Researcher: The target is the archaeal large ribosomal subunit protein uL13, with this sequence: MMIVDAEDAIVGRLATDVAKLLLNGETVNVVNAEKGVLSGEPSKTIEKYKNRRNQKDKANPTHSPYLSRRPDLLVKRIIRGMLPFKSPRGMIAFKKLKVYMGVPPTLSLTKKEKLGFKKKDALHSRYITVADLCSRLGYDG

The starting minibinder is: SLYERFLRLLERYLSSTDPDERLDYAAVGFWTAEDVLDEADESSPVYPYRDQIEDEADELLEELAKADQ

Predicted starting complex, target first:
């Protein structure tokens, strides 16, 4: 079992690393999901996710049309997108994933791994935190 | 509701006689069940049923794994 701290991590790169761990048979718990960051221009990122929440078509029926406003579930969905979504292998890997806002009490004293992209890339690009994105999507709670 | 969608997918899975259609319902059903389980907190009306939903999702996954063999 591995505990990954998402604070200040670039979520897309974190998700790639976590997906590789899950596919190799690791159980992964991601904490501080709301404190992760999404690289790119914040206004474009907000618009992208607002558009995804408003889609009700069947153009890509291989995924659920559902997109949660909760920061932890948004990050979990991003990781899910890195897994082979119609394969039993990807489904088994997904069941080994837990994602949390903050740090649950049962994990407060555990050693936490830092995965995701290095500081230099974060300095080079604009970003929005998962918390701020979800707030802009309507999450207040 | 998301739970009602899961129940309809499960019903279609159980009643389907076409093998390809049946596997499609199993896959969509699995991911819908996972969404239901993720959204359910202690205040949710579906919270008492989470063990049953988990068992049903696991059965769908087992069927998909058999077909993949």
């Amino acid at each position: 079992m591995m505990i990954v701290d998402a604070e200040d991590a670039i979520v897309g790169r974190l998700a790639t690393d976590v997906a590789k761990l899950l596919l190799n048979g690791e159980t992964v718990n991601v904490v501080n999901a709301e404190k992760g960051v999404l690289s790119g221009e914040p206004s474009k990122t907000i618009e992208k996710y607002k558009n995804r929440r408003n889609q009700k078509d069947k153009a890509n029926p291989t995924h659920s049309p559902y997109l949660s406003r909760r920061p932890d579930l948004l990050v979990k969905r991003i990781i899910r997108g890195m897994l082979p979504f119609k394969s039993p292998r990807g489904m088994i890997a997904f069941k080994k994933l837990k994602v949390y806002m903050g740090v649950p009490p049962t994990l407060s004293l555990t050693k936490k791994e830092k995965l995701g992209f290095k500081k230099k890339d974060a300095l080079h690009s604009r970003y929005i935190t998962v918390a701020d994105l979800c707030s802009r999507l309507g999450y207040d709670g | 509701s998301l739970y009602e969608r899961f129940l309809r997918l499960l019903e279609r899975y159980l009643s389907s006689t076409d093998p390809d259609e049946r596997l499609d319902y199993a896959a969509v059903g699995f991911w819908t069940a996972e969404d239901v389980l993720d959204e359910a907190d202690e205040s949710s009306p579906v919270y008492p049923y989470r063990d049953q939903i988990e068992d049903e999702a696991d059965e769908l996954l087992e069927e998909l794994a058999k077909a993949d063999q």

Modeller: All the structures and effects here are computed, and none has been confirmed by experiment.

Researcher: What does L10F do in the binder's first helix?

Modeller: It gives a predicted loss against the starting design, which remains our template, the best design so far. Neither leucine nor phenylalanine makes a lasting contact with the target here, so the contacts don't explain the result. The bulkier ring may fit less well within the binder itself.

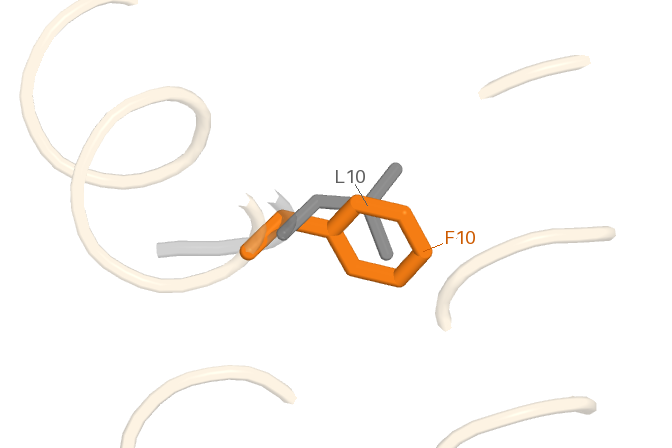
Position 10 in L10F, with the old side chain gray and the new one orange; target residues, blue in these close-ups, are too distant to appear. Only one of the repeated predictions is pictured each time, with dashes for its possible hydrogen bonds; the text counts only contacts that most of the models share.

Researcher: How about F30W, in the second helix?

Modeller: Predicted affinity increases, and this mutant becomes the template. The phenylalanine rests against target M91 and K95, while tryptophan keeps those contacts and also reaches F94. Its larger ring probably covers more of this mostly nonpolar helical surface. Elsewhere, binder V28 picks up target T62, and binder E34 settles against target K95, although binder D58 loses its salt bridge to that lysine.

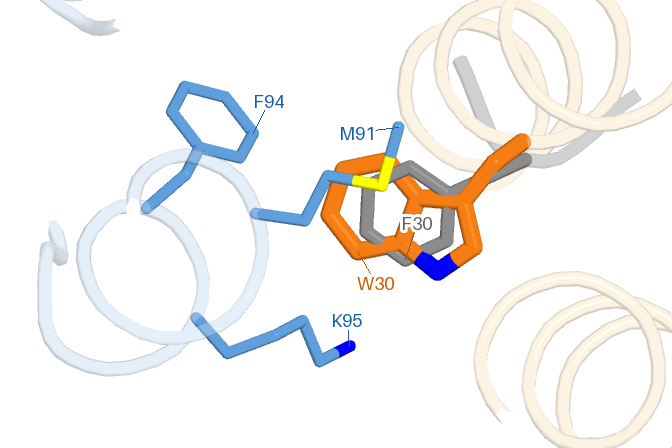
F30W beside target M91, F94 and K95.

Researcher: What happens with Y25I/D35Q, both in that same helix?

Modeller: Computed binding goes down sharply, and the mutant cannot be placed reliably on the target. In the template, binder Y25 lies against target P61, while binder D35 touches target Y66 and forms salt bridges with R77 and R80. Glutamine can make hydrogen bonds but has no charge to offer those arginines. That is a plausible cause, though losing the tyrosine ring could matter too.

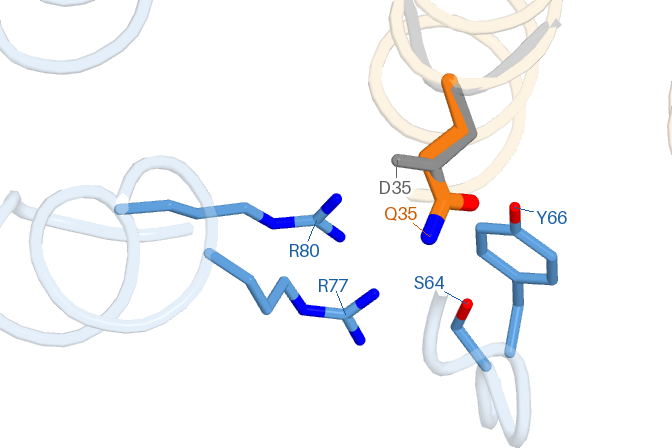
D35Q laid onto the template's pose, with target S64, Y66, R77 and R80.

Researcher: And R5Y/D38E?

Modeller: That pair is predicted to be damaging. In the first helix, tyrosine keeps the arginine's contact with target P65 but drops its hydrogen bond to the H63 backbone. In the second, glutamate still touches target L73 and pairs with K76, but the backbone hydrogen bond to target R70 disappears. Binder E39 also leaves target L73, while binder L64 gains target P88. The lost hydrogen bonds may account for the decline, but I can't assign it to either mutation.

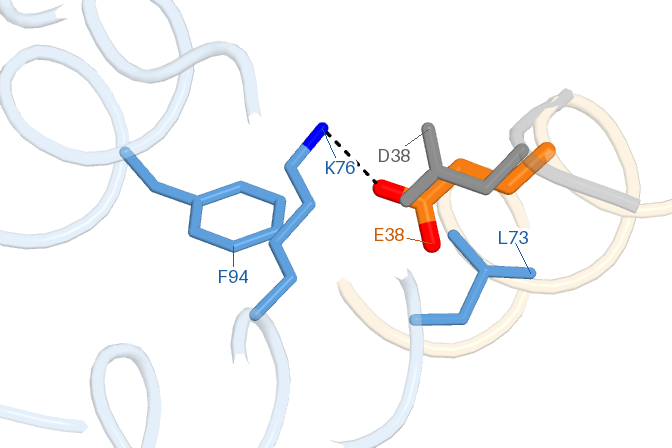
D38E with target L73, K76 and F94.

Researcher: What is the prediction for R5L/Y25V?

Modeller: A large predicted loss. Binder R5 reaches target H63 and P65 in the template, and binder Y25 meets P61 in the same loop. Neither replacement holds on to the target. Leucine and valine are shorter than the residues they replace and have no side-chain hydrogen-bonding groups, so together they probably release this loop.

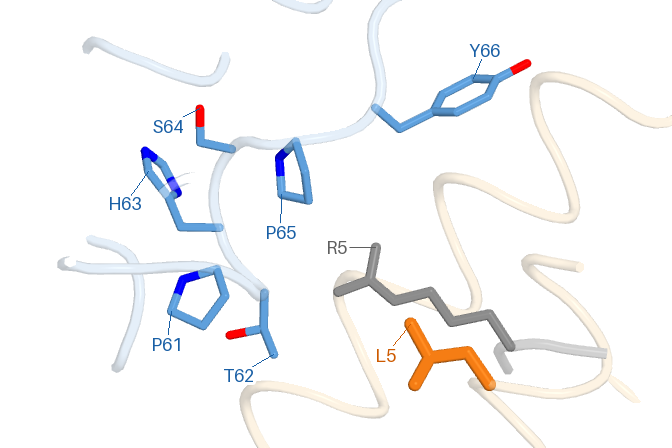
R5L near target P61, T62, H63, S64, P65 and Y66.

Researcher: How does E39D fare?

Modeller: Predicted affinity decreases. From the binder's second helix, E39 hydrogen-bonds to target Y66 and S68 and nestles against Y66 and L73. Aspartate preserves the interactions with Y66 but loses S68 and L73. The charge is unchanged and the side chain is one carbon shorter, so reach seems to be what matters.

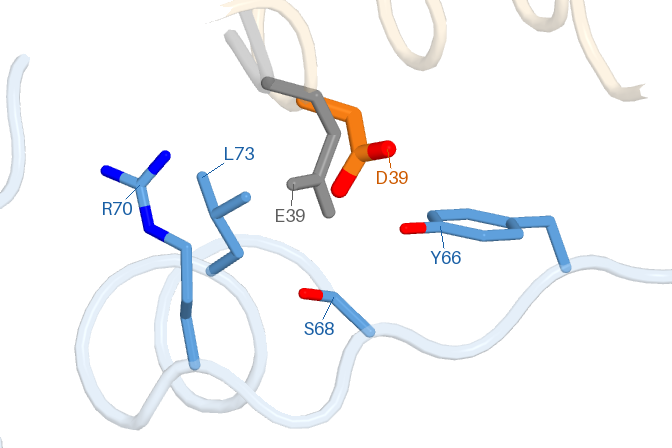
E39D among target Y66, S68, R70 and L73.

Researcher: What about W30E/D35W?

Modeller: The pair is predicted to be severely damaging, with no dependable binding arrangement. It removes the binder's ring from target M91, F94 and K95, and its acid from target R77 and R80. If the binder stayed in place, a charge would face a largely nonpolar patch and a bulky neutral ring would face the arginines. Either mismatch could be enough.

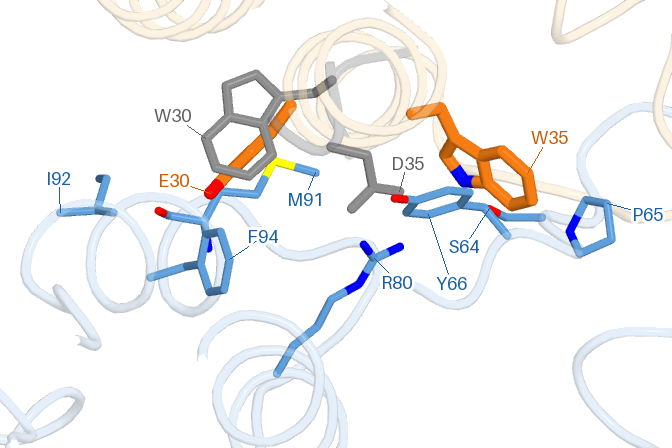
W30E/D35W laid onto the template's pose, with target S64, P65, Y66, R80, M91, I92 and F94.

Researcher: What does D24S do?

Modeller: Computed binding goes down steeply. Binder D24, in the second helix, forms a salt bridge with K86 in a target loop. Serine loses it and only grazes target T62. Since this is the sole mutation, position 24 clearly matters to the prediction, most likely through that charge pairing.

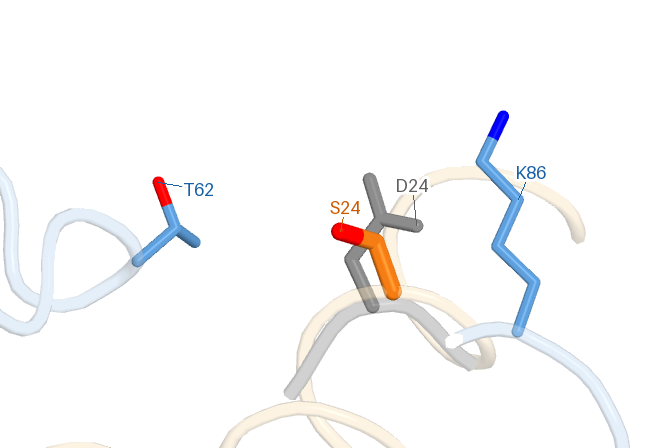
D24S with target T62 and K86.

Researcher: And if the mutant is Y25M/W31F?

Modeller: Predicted affinity decreases greatly, and the placement of the binder becomes uncertain. In the template, binder W31 sits among target R80, F85, M91 and F94 and hydrogen-bonds to the F85 backbone. Phenylalanine is smaller and lacks the ring NH that can donate such a bond. Methionine also replaces the tyrosine ring against target P61, so the two effects can't be separated.

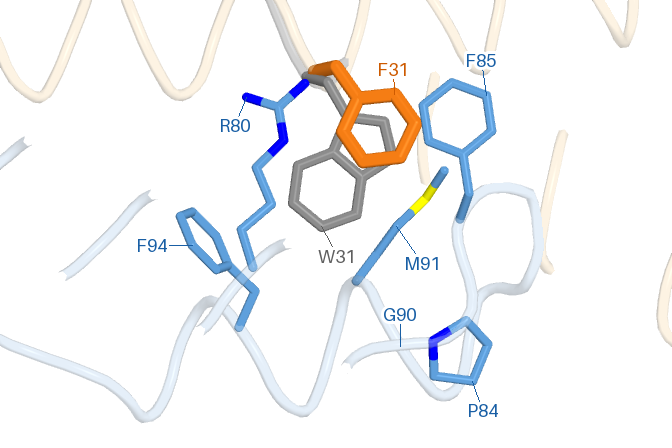
W31F laid onto the template's pose, with target R80, P84, F85, G90, M91 and F94.

Researcher: How does D24N/D35T come out?

Modeller: As a large predicted loss, with no trustworthy model of the complex. Both binder acids become neutral, taking away the partners of target K86, R77 and R80. Polar side chains alone apparently don't satisfy this basic surface. D24S shows that changing position 24 can suffice for such a drop, so the share owed to D35T is unknown.

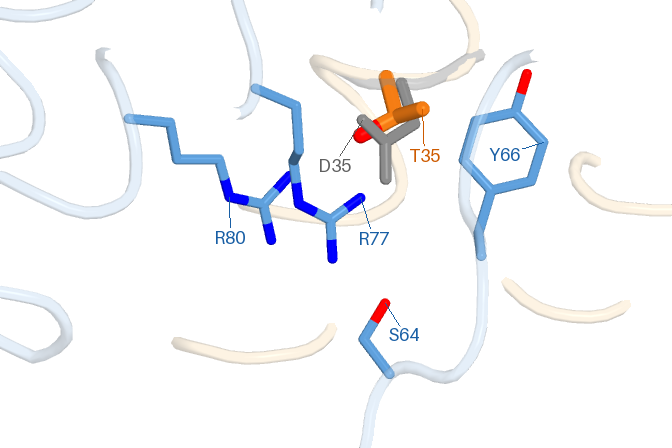
D35T laid onto the template's pose, with target S64, Y66, R77 and R80.

Researcher: What comes of A27T/V28A, neighbors in the second helix?

Modeller: They are predicted to be tolerated, with about the same result as the template, which stays. Binder position 27 trades contact with target K86 for M91. At position 28, the smaller alanine keeps target T62 but loses F85. Binder R5 gains a hydrogen bond to the target's P61 backbone, while binder D35 loses its salt bridge to R80. These shifts may offset one another, or each may matter little.

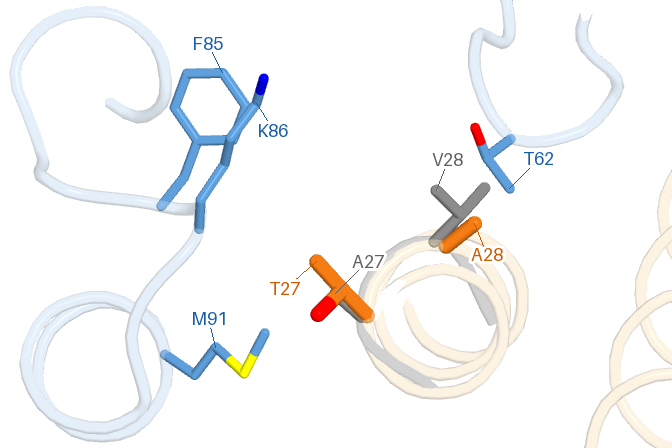
A27T/V28A with target T62, F85, K86 and M91.

Researcher: What about R5N/E34P?

Modeller: Computed binding goes down a long way, and no convincing complex emerges. In the template, binder E34 touches target F94 and K95 and forms a salt bridge with the lysine. Proline lacks a backbone NH and could distort the second helix, which carries much of the interface. Asparagine may also be too short to replace R5 at target H63 and P65, so both are suspects.

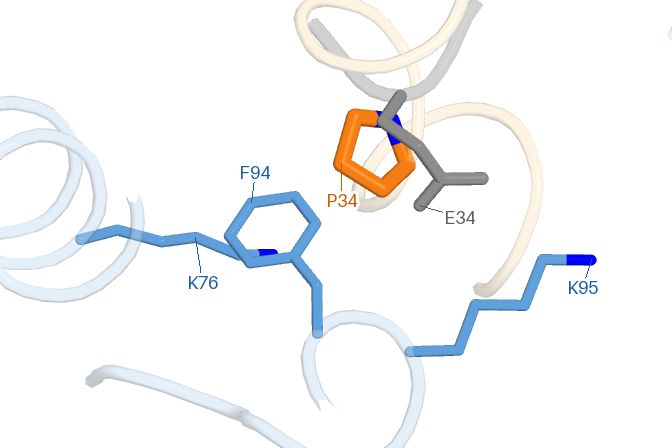
E34P near target K76, F94 and K95.

Researcher: And L9V/L61N?

Modeller: That mutant is predicted to be highly damaging, and its position on the target is unresolved. Binder L9, in the first helix, only brushes target P61, whereas binder L61, in the third, rests on target P88 and M91. Polar asparagine seems a poor match for those nonpolar partners. Valine could also weaken the first helix, so L61N isn't established as the cause.

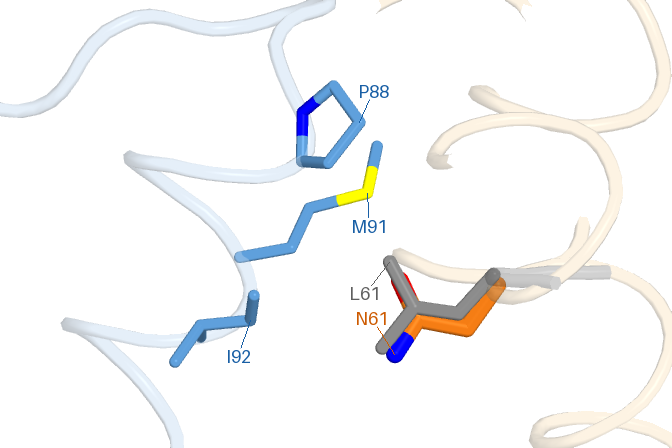
L61N laid onto the template's pose, with target P88, M91 and I92.

Researcher: What is the effect of W30Y/W31D?

Modeller: A heavy predicted loss, without a reliable bound structure. The binder's adjacent tryptophans together cover target R80, F85, M91, F94 and K95. Tyrosine keeps a ring at position 30, but aspartate at 31 gives up a broad nonpolar surface and the hydrogen-bond donor for the F85 backbone. I suspect W31D more, though neither mutation appears alone.

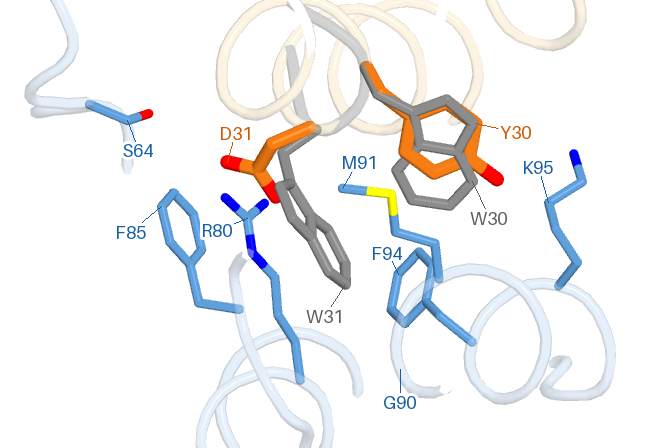
W30Y/W31D laid onto the template's pose, with target S64, R80, F85, G90, M91, F94 and K95.

Researcher: How does A65I/D68E do, in the third helix?

Modeller: Predicted affinity increases, making this the new template, with W30 retained. Binder A65 only skims target P88, while isoleucine sits properly against it. At binder position 68, both aspartate and glutamate touch that proline. Fuller nonpolar contact with its ring is a reasonable explanation, but the longer glutamate may contribute as well.

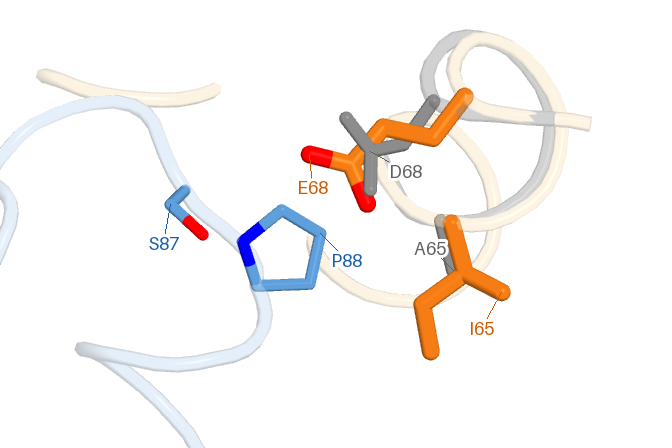
A65I/D68E beside target S87 and P88.

Researcher: What does I65Y do from there?

Modeller: Computed binding goes down, so isoleucine stays. Tyrosine keeps the contact with target P88 and adds I92, so the contacts alone don't account for the decline. Its long, flat side chain may suit this spot less well than compact isoleucine. Touching more of the target need not improve the prediction.

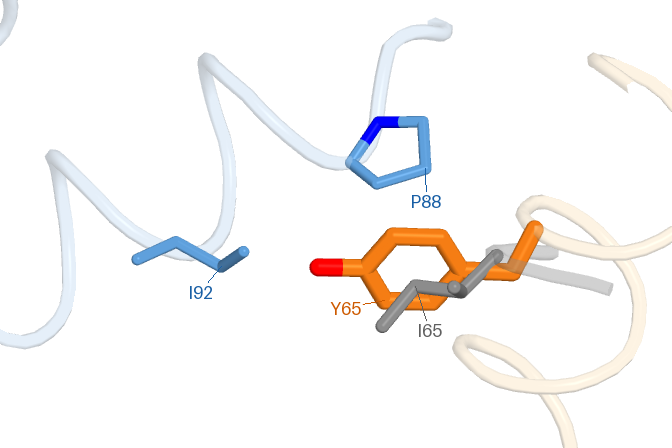
I65Y with target P88 and I92.

Researcher: And A27T/E34M?

Modeller: It is predicted to be advantageous and becomes the template. Threonine at binder position 27 keeps target K86 and adds F85 and M91, while binder V28 loses F85. Methionine at 34 stays on target F94 but gives up the glutamate's contact and salt bridge with K95. Better nonpolar packing may outweigh that lost pairing. A27T also appears in the tolerated mutant with V28A, but its companion and template differ there, so neither mutation can take sole credit.

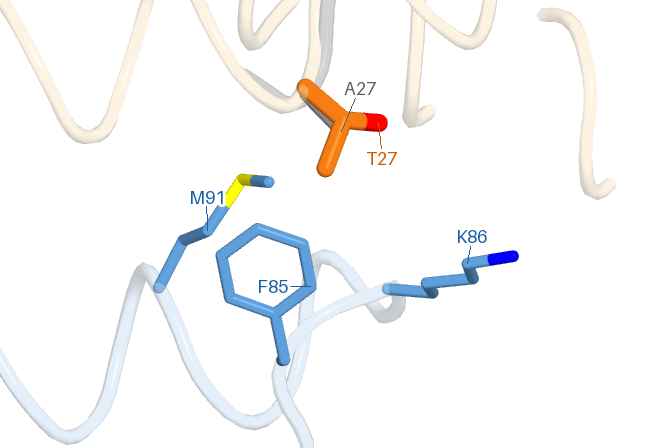
A27T with target F85, K86 and M91.

Researcher: Which design is best overall?

Modeller: The one carrying A27T/F30W/E34M/A65I/D68E, a large predicted gain over the start, with a confidently modelled interface. Its sequence is: SLYERFLRLLERYLSSTDPDERLDYATVGWWTAMDVLDEADESSPVYPYRDQIEDEADELLEELIKAEQ

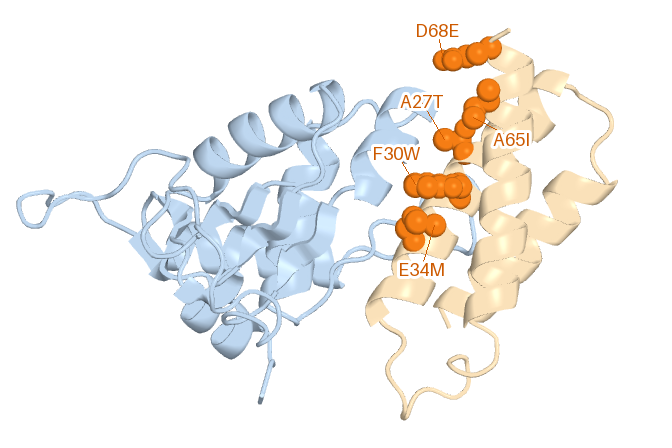
The final complex, with the target pale blue, the binder pale orange and the side chains that differ from the start as orange spheres.

Researcher: So what does this target want from a binder?

Modeller: The predictions favor a nonpolar center flanked by acids, carried mainly by the second helix. Binder W30 and W31 cover target M91 and F94, with W31 also hydrogen-bonding to the F85 backbone, and T27 and M34 fill in around them. In the third helix, binder L61 and I65 supply aliphatic contact with target P88.

Among the binder's acids, D35 pairs with target R77 and R80, D38 with K76, and the longer E39 reaches Y66 and S68. D24 is worth keeping, given the predicted loss with serine, although its bridge to target K86 is not evident in the final model. The binder's R5, now hydrogen-bonded to target S64, and Y25 also seem best retained, though neither is changed alone.

The predictions argue against neutralizing D24 or D35, shortening E39, and adding aromatic bulk at binder position 10 or 65. More tentatively, since the evidence comes from paired mutations, they disfavor shrinking W31, putting acids or asparagine on the nonpolar patch, and placing proline in the second helix.